# An antibody Fv against a HicB-like antitoxin

The target is a bacterial HicB-like antitoxin domain-containing protein: MRYRVIIEQDEDGVFIVECPSLPGCISQGKTREEAIKNIEDAIRGYIESLKAHDEPIPPSITEEVIEVVV

The starting heavy (HC) and light (LC) chains, each numbered sequentially: VH: QVQLVQSGGGLVKPGGSLRLSCAASGFDISLPIMSWIRQAPGKGLEWVSDIDGYKGDTEYADFVKGRLTISRDNVKNSMYLHMNSLRVEDTAVYYCARLNSPFNVWGQGTLVTVSA VL: EIVMTQSPGTLSLSPGETATLSCRASQMINPKLLAWYQQRRGQAPRLLIYGASYRATDTPDRFRGSGSGTDFILTISRLEPEDFAVYYCQYNRLPRYTFGQGTKLEIK

Folding the sequences together gives this model.
Amino acid sequence: MRYRVIIEQDEDGVFIVECPSLPGCISQGKTREEAIKNIEDAIRGYIESLKAHDEPIPPSITEEVIEVVV
Amino acid sequence: QVQLVQSGGGLVKPGGSLRLSCAASGFDISLPIMSWIRQAPGKGLEWVSDIDGYKGDTEYADFVKGRLTISRDNVKNSMYLHMNSLRVEDTAVYYCARLNSPFNVWGQGTLVTVSA
Amino acid sequence: EIVMTQSPGTLSLSPGETATLSCRASQMINPKLLAWYQQRRGQAPRLLIYGASYRATDTPDRFRGSGSGTDFILTISRLEPEDFAVYYCQYNRLPRYTFGQGTKLEIK
């Protein structure tokens, strides 16, 4: 399964990563690589919890890239 | 079944040492961030340390200052808290935990008592 | 350093009533990293609410989290006997996880 994530770096340099299609699925890391591995684990745990409770997996979020000439 | 089973607590004199153990089942302990949280008798929860899943990077609360060391054995699927130079104020129940949303897993807690 | 301050320290209520527990951060925090925990006597803590408002697995719908900025609320409607416990808020942010000091919800 493929999931899109949003990665940002906060004012203290911590990378915050969230998975928009899984509400509240968020993780973090001191490096980008750590944050990516941690959100992968969080997504896995989220999906496993949904399956264990017979809950539907939310549909993927559609995204668009808009190019703006300024 | 996902669980954390703890062992290794007890009574120790000030300046003494202990090793706390935390065995994971139902998940690979090397993947998540794993934490130690403590709770002094009648007090609240206090973060002690973390070990990161990616490269095993560690973080510690200021009050541990080189006295406590977190480590992980991926073959035994276990995490440890190596406690040295223990003080009376280190008396607490120590929990190992996986604290990631939307769920987390806590061990049952291990009592460490430091008294003369 | 971020400090989480809970109020009241102790709240005495009867089953069937509604509890309102407050958690205040010393500065604005990311609500997506705010969690609430329940700790019954003699037990390990258990996650109730994550992301300020999402119920964790197996959390009854009578538990509702809300708030943003510095002020966060846990509301427990129609209190059941098993809800009389200690509640902690937590800012789940590296490199340091910060817990509030707890609110004890006790039976009147």

Every structure and outcome here is computed, and none comes from a binding measurement.

## CDR-L3 and its neighbours

Round 1 makes LC Arg93Phe, which is predicted to be deleterious relative to the starting design, our reference. In CDR-L3, the arginine forms salt bridges with target Asp10 and Asp12 and rests against Val14. Phenylalanine has no charge to offer those acids, which may be why no reliable pose emerges.

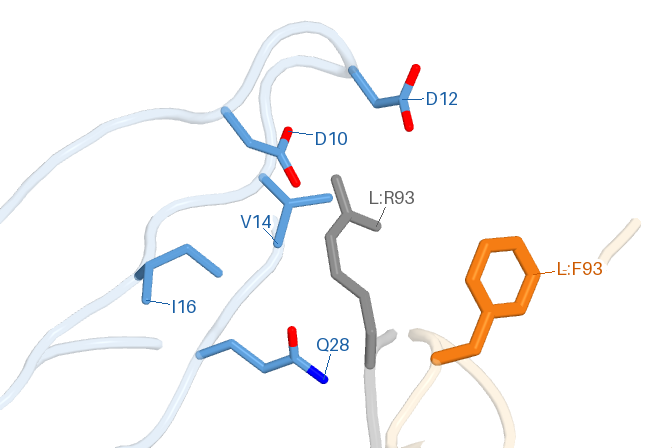
LC Arg93Phe near target Asp10, Asp12 and Val14, with the old side chain gray, the new one orange and target residues blue. Dashes in these pictures mark polar contacts in a single prediction; the text counts only contacts that most of the models share.

Round 2 tries HC Asp57Asn/LC Arg93Lys, and the pair is predicted to be neutral. Lysine keeps both salt bridges and the Val14 contact. In CDR-H2, asparagine removes a negative charge near target Glu34 but only grazes that residue. The reference stays.

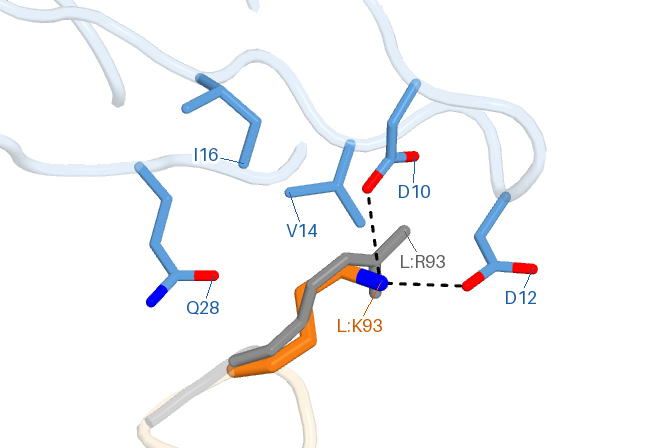
LC Arg93Lys beside target Asp10, Asp12 and Val14.

With LC Leu33Ala in round 3, the modelled interface deteriorates. This CDR-L1 leucine lies against Ile26 on a target strand. Alanine is probably too short for that hydrophobic contact, though the variant's pose is too uncertain to tell.

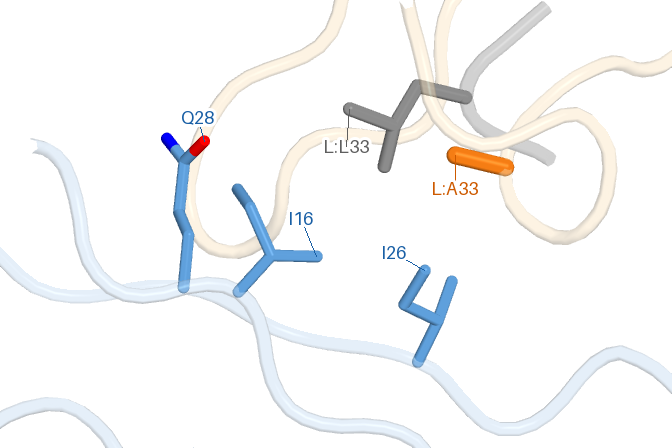
LC Leu33Ala with target Ile16, Ile26 and Gln28.

## CDR-H3 and the light-chain loops

Round 4 brings HC Pro102Lys, and the modelled interface improves. The CDR-H3 proline touches Tyr46 on a target helix. Lysine keeps that contact, extends along target Leu50 and forms a salt bridge with Glu55. Its long hydrocarbon stem and charged tip appear to suit a greasy patch with an acid beyond it. This becomes the reference.

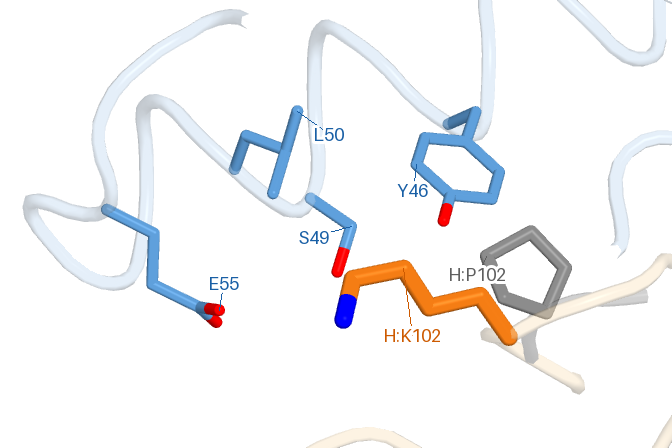
HC Pro102Lys among target Tyr46, Ser49, Leu50 and Glu55.

Round 5, LC Leu94Tyr, gives a design less likely to bind, by the model. Leucine sits against target Gln28 and Gly29, and its backbone hydrogen-bonds to Gln28. Tyrosine exchanges these for contact with Lys30. HC Tyr54 and Asn100 gain contacts, but LC Thr57 and Asp58 lose hydrogen bonds to target Ser49 and His53, suggesting that the larger ring shifts the fit in this design.

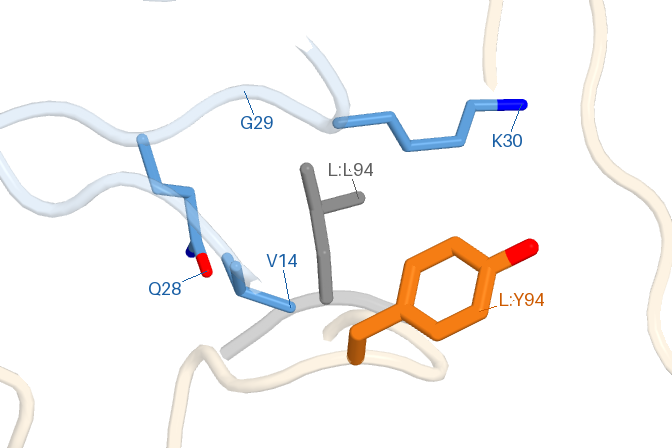
LC Leu94Tyr with target Val14, Gln28, Gly29 and Lys30.

In round 6, HC Arg98Lys is predicted to be deleterious. Either CDR-H3 residue makes a salt bridge with target Asp41, so the contacts do not explain the difference.

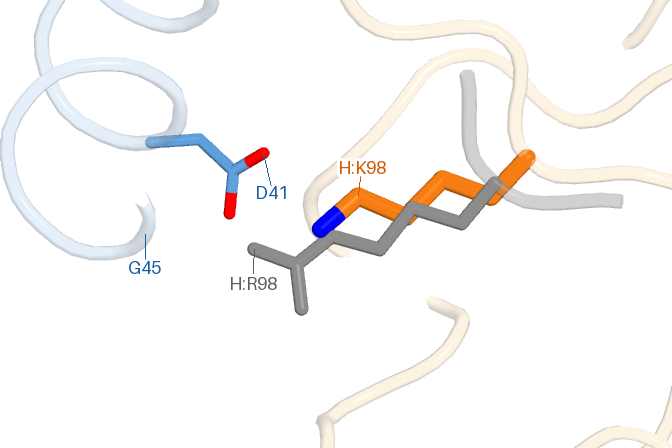
HC Arg98Lys near target Asp41 and Gly45.

Round 7 introduces LC Lys32Thr, and the modelled interface deteriorates. The CDR-L1 lysine lies against target Ile26 and pairs with Glu18, while the short, uncharged threonine retains only Ile26. HC Asn100 gains a hydrogen bond to target Ser27, but LC Tyr50 and Asp58 lose theirs to Pro23 and His53. The missing salt bridge is a plausible cause.

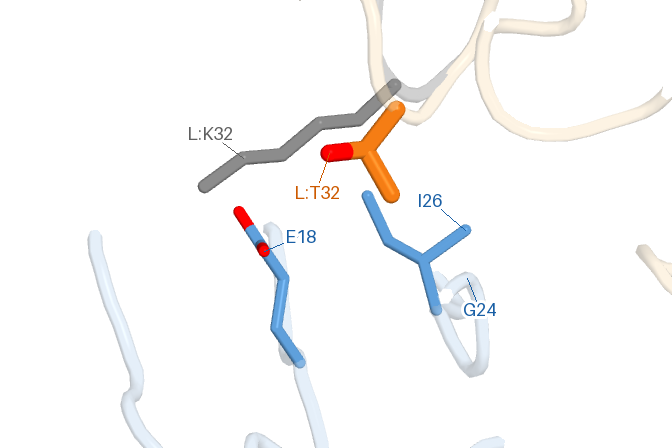
LC Lys32Thr with target Glu18, Gly24 and Ile26.

HC Leu31Arg/Lys102Ala, in round 8, is less likely to bind, by the model. In CDR-H1, a leucine that only brushes the target becomes an arginine pressed against the like charge of target Arg44. Alanine gives up the lysine's contacts with Tyr46, Leu50 and Glu55. Although HC Asn100 gains contacts, the HC Arg98 salt bridge and LC Asp58 hydrogen bond disappear. Either substitution could be responsible.

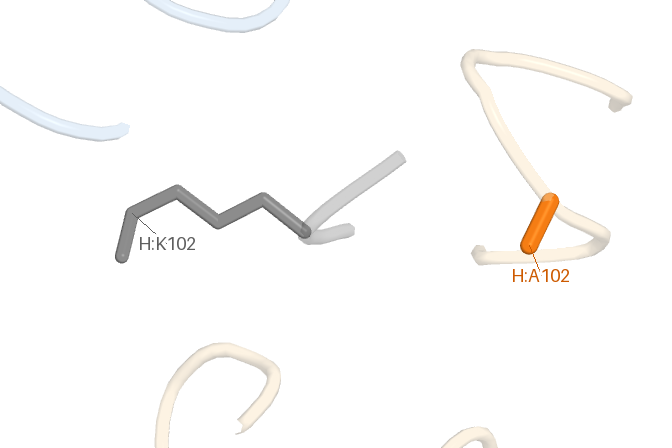
HC Lys102Ala, with the old binder laid onto the new pose and no target residue close enough to draw.

## CDR-H2 and the light-chain face

Round 9 tests HC Tyr54Met/Thr58Leu, with a neutral predicted effect. The CDR-H2 tyrosine rests on target Glu33, Glu34 and Lys37, whereas methionine finds no lasting contact. Position 58 only skims target Lys30 either way. The ring's contacts may therefore contribute little, but the reference keeps both original residues.

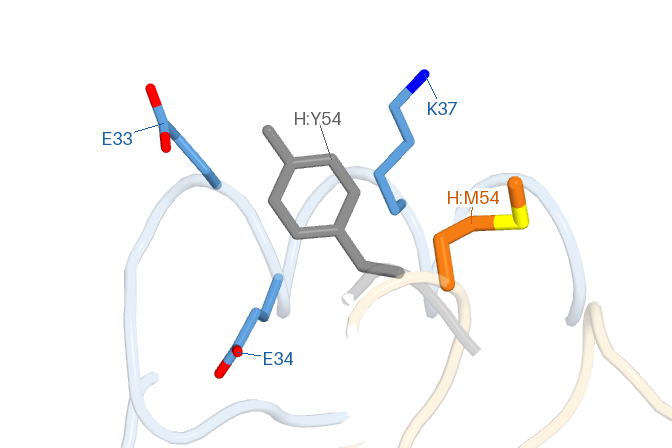
HC Tyr54Met near target Glu33, Glu34 and Lys37.

The framework substitution LC Tyr50Leu, in round 10, is predicted to be deleterious. Tyrosine contacts target Gly24 and Tyr46 and hydrogen-bonds to Tyr46 and the Pro23 backbone. Leucine, with neither ring nor hydroxyl, keeps only Gly24. HC Ser101 trades a hydrogen bond to Gly24 for contact with target Ala42, and HC Lys102 loses Leu50 and Glu55. The tyrosine thus seems to help position CDR-H3 as well.

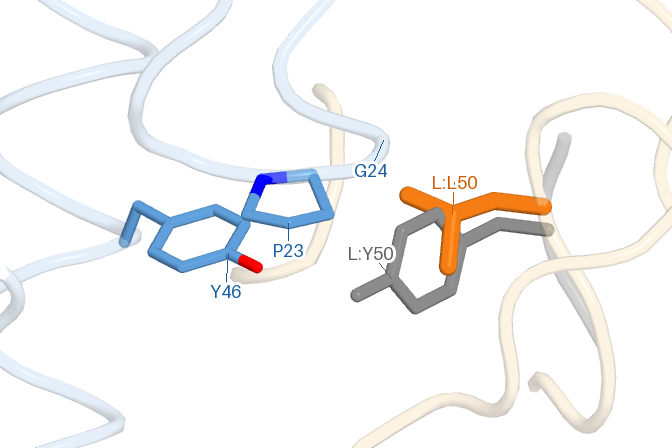
LC Tyr50Leu with target Pro23, Gly24 and Tyr46.

Round 11 makes LC Arg93Asp, and the design is far less likely to bind, by the model. No dependable pose is found. Aspartate would face target Asp10 and Asp12 with their own charge, presumably turning attraction into repulsion.

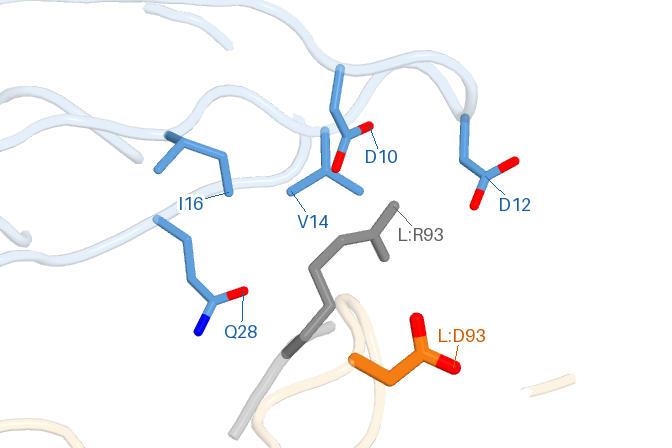
LC Arg93Asp laid onto the earlier design's pose, beside target Asp10, Asp12 and Val14.

For HC Asp57Glu in round 12, the modelled interface is about unchanged. Aspartate lies against the like-charged target Glu34, and the longer glutamate makes only glancing contact with Glu34 and Lys30. This position appears tolerant, and the reference stands.

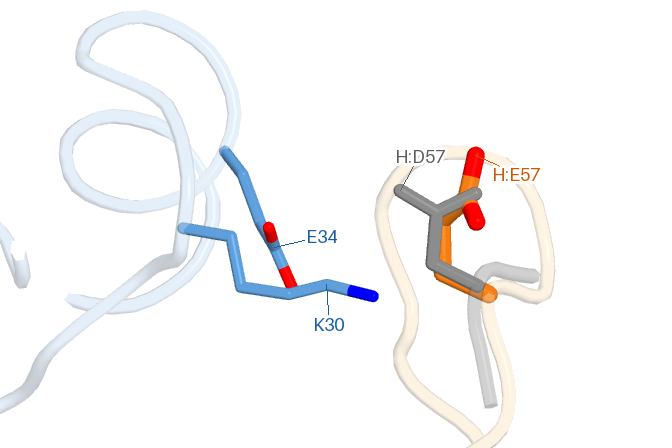
HC Asp57Glu near target Lys30 and Glu34.

Round 13 combines HC Gly53Lys/LC Leu94Ser, which is predicted to be strongly deleterious. The CDR-H2 glycine lies just within reach of target Asn38, where lysine might be crowded. Serine removes much of the bulk that leucine sets against target Gln28 and Gly29. Without a trustworthy pose or separate tests, we cannot divide the blame.

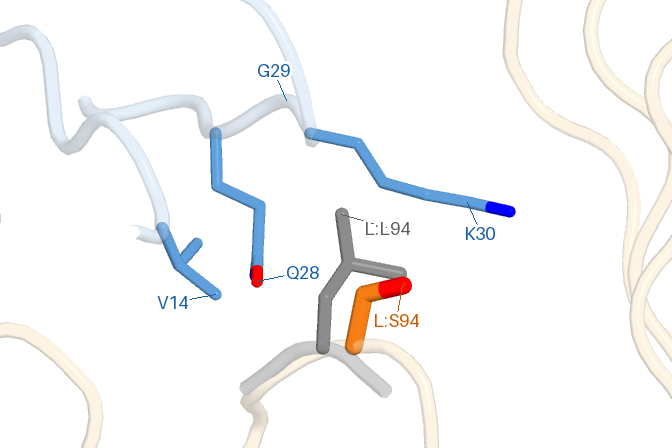
LC Leu94Ser with target Val14, Gln28, Gly29 and Lys30.

## Around the target's acidic residues

Round 14 pairs HC Asp52Ser/LC Arg93Lys, and the result is more likely to bind, by the model. The CDR-H2 aspartate hydrogen-bonds to target Asn38 but sits against the like charge of Glu34. Serine gives up Asn38 and hydrogen-bonds to Glu34 instead. Lysine preserves the salt bridges to target Asp10 and Asp12 and moves from Val14 to Ile16, while LC Leu94 picks up Val14. Relief of repulsion is a plausible explanation, especially as the lysine was part of a neutral pair in round 2, but serine is not tested alone. Both enter the reference.

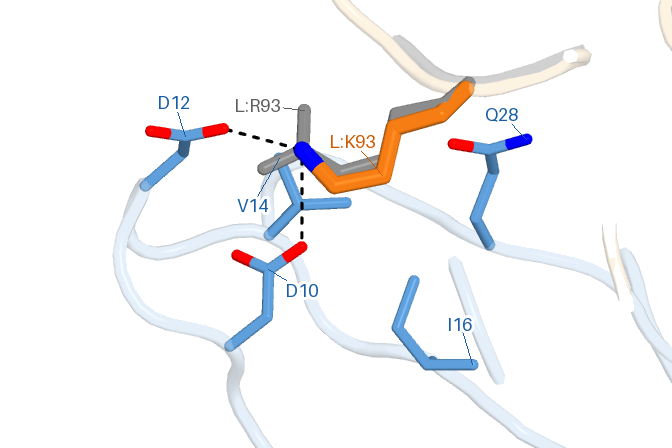
LC Arg93Lys with target Asp10, Asp12, Val14 and Ile16.

In round 15, LC Asn30Arg/Leu94Tyr is predicted to be beneficial. The CDR-L1 asparagine hardly reaches target Ile16, while arginine lies against it and forms a salt bridge with Glu8. Tyrosine keeps the contacts with target Val14, Gln28 and Gly29 and adds Lys30 and a hydrogen bond to Glu34, though the backbone bond to Gln28 goes. LC Leu33 and Asn92 gain contacts with Gln28, HC Glu59 stops packing against Lys30, and LC Tyr50 loses its bond to Pro23.

Recall that this tyrosine alone was deleterious in round 5. Arginine may outweigh it, or the changed surroundings, including HC Ser52 beside target Glu34, may now accommodate it. The pair is carried forward together.

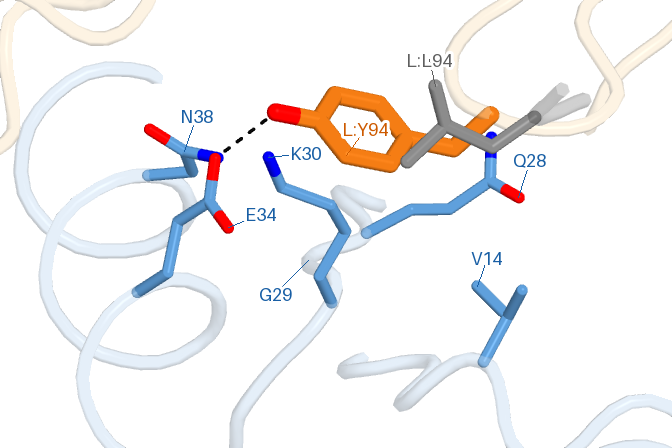
LC Leu94Tyr among target Val14, Gln28, Gly29, Lys30 and Glu34.

## The framework beside target Tyr46

Round 16 applies HC Lys55Gly/LC Tyr50Phe, and the modelled interface deteriorates. Position 55 in CDR-H2 has no stable target contact before or after. Phenylalanine still meets target Gly24 and Tyr46 but cannot hydrogen-bond to Tyr46. Elsewhere, HC Asp57 gains a salt bridge with target Lys30 and LC Tyr94 stops packing against Glu34. The missing hydroxyl may matter, as it may with leucine here, but glycine could also loosen its loop. The reference stays.

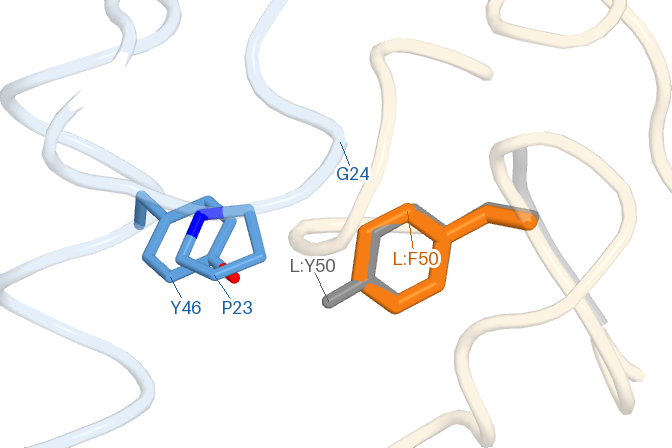
LC Tyr50Phe with target Pro23, Gly24 and Tyr46.

## The whole interface

The best design is the reference from round 15, carrying HC Asp52Ser/Pro102Lys and LC Asn30Arg/Arg93Lys/Leu94Tyr. By the model, it is far more likely to bind than the starting design, with moderate confidence in its interface.

Its sequence is: VH: QVQLVQSGGGLVKPGGSLRLSCAASGFDISLPIMSWIRQAPGKGLEWVSDISGYKGDTEYADFVKGRLTISRDNVKNSMYLHMNSLRVEDTAVYYCARLNSKFNVWGQGTLVTVSA VL: EIVMTQSPGTLSLSPGETATLSCRASQMIRPKLLAWYQQRRGQAPRLLIYGASYRATDTPDRFRGSGSGTDFILTISRLEPEDFAVYYCQYNKYPRYTFGQGTKLEIK

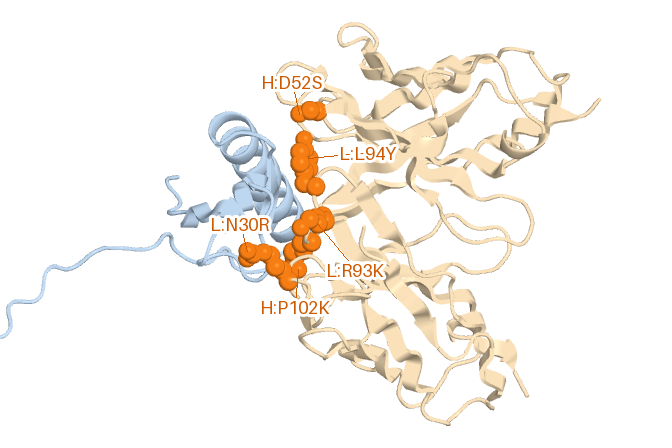
The final complex, with the target pale blue, the binder pale orange and side chains that differ from the start as orange spheres.

The predictions favor long, positive side chains facing this target's acids: lysine or arginine at LC 93 for Asp10 and Asp12, lysine at LC 32 for Glu18, arginine at HC 98 for Asp41, and lysine at HC 102 for Glu55. Between these charges, they favor LC Leu33 against target Ile26 and LC Tyr50 against Gly24 and Tyr46.

LC Arg30 reaching target Glu8, and HC Ser52 and LC Tyr94 near Glu34, are supported only in combinations, and the tyrosine may depend on its surroundings. HC 54, 57 and 58 appear more forgiving. What the predictions argue against is shortening the side chains at LC 32, 33 or 50, assuming that lysine can always replace arginine, and above all putting an acid at LC 93.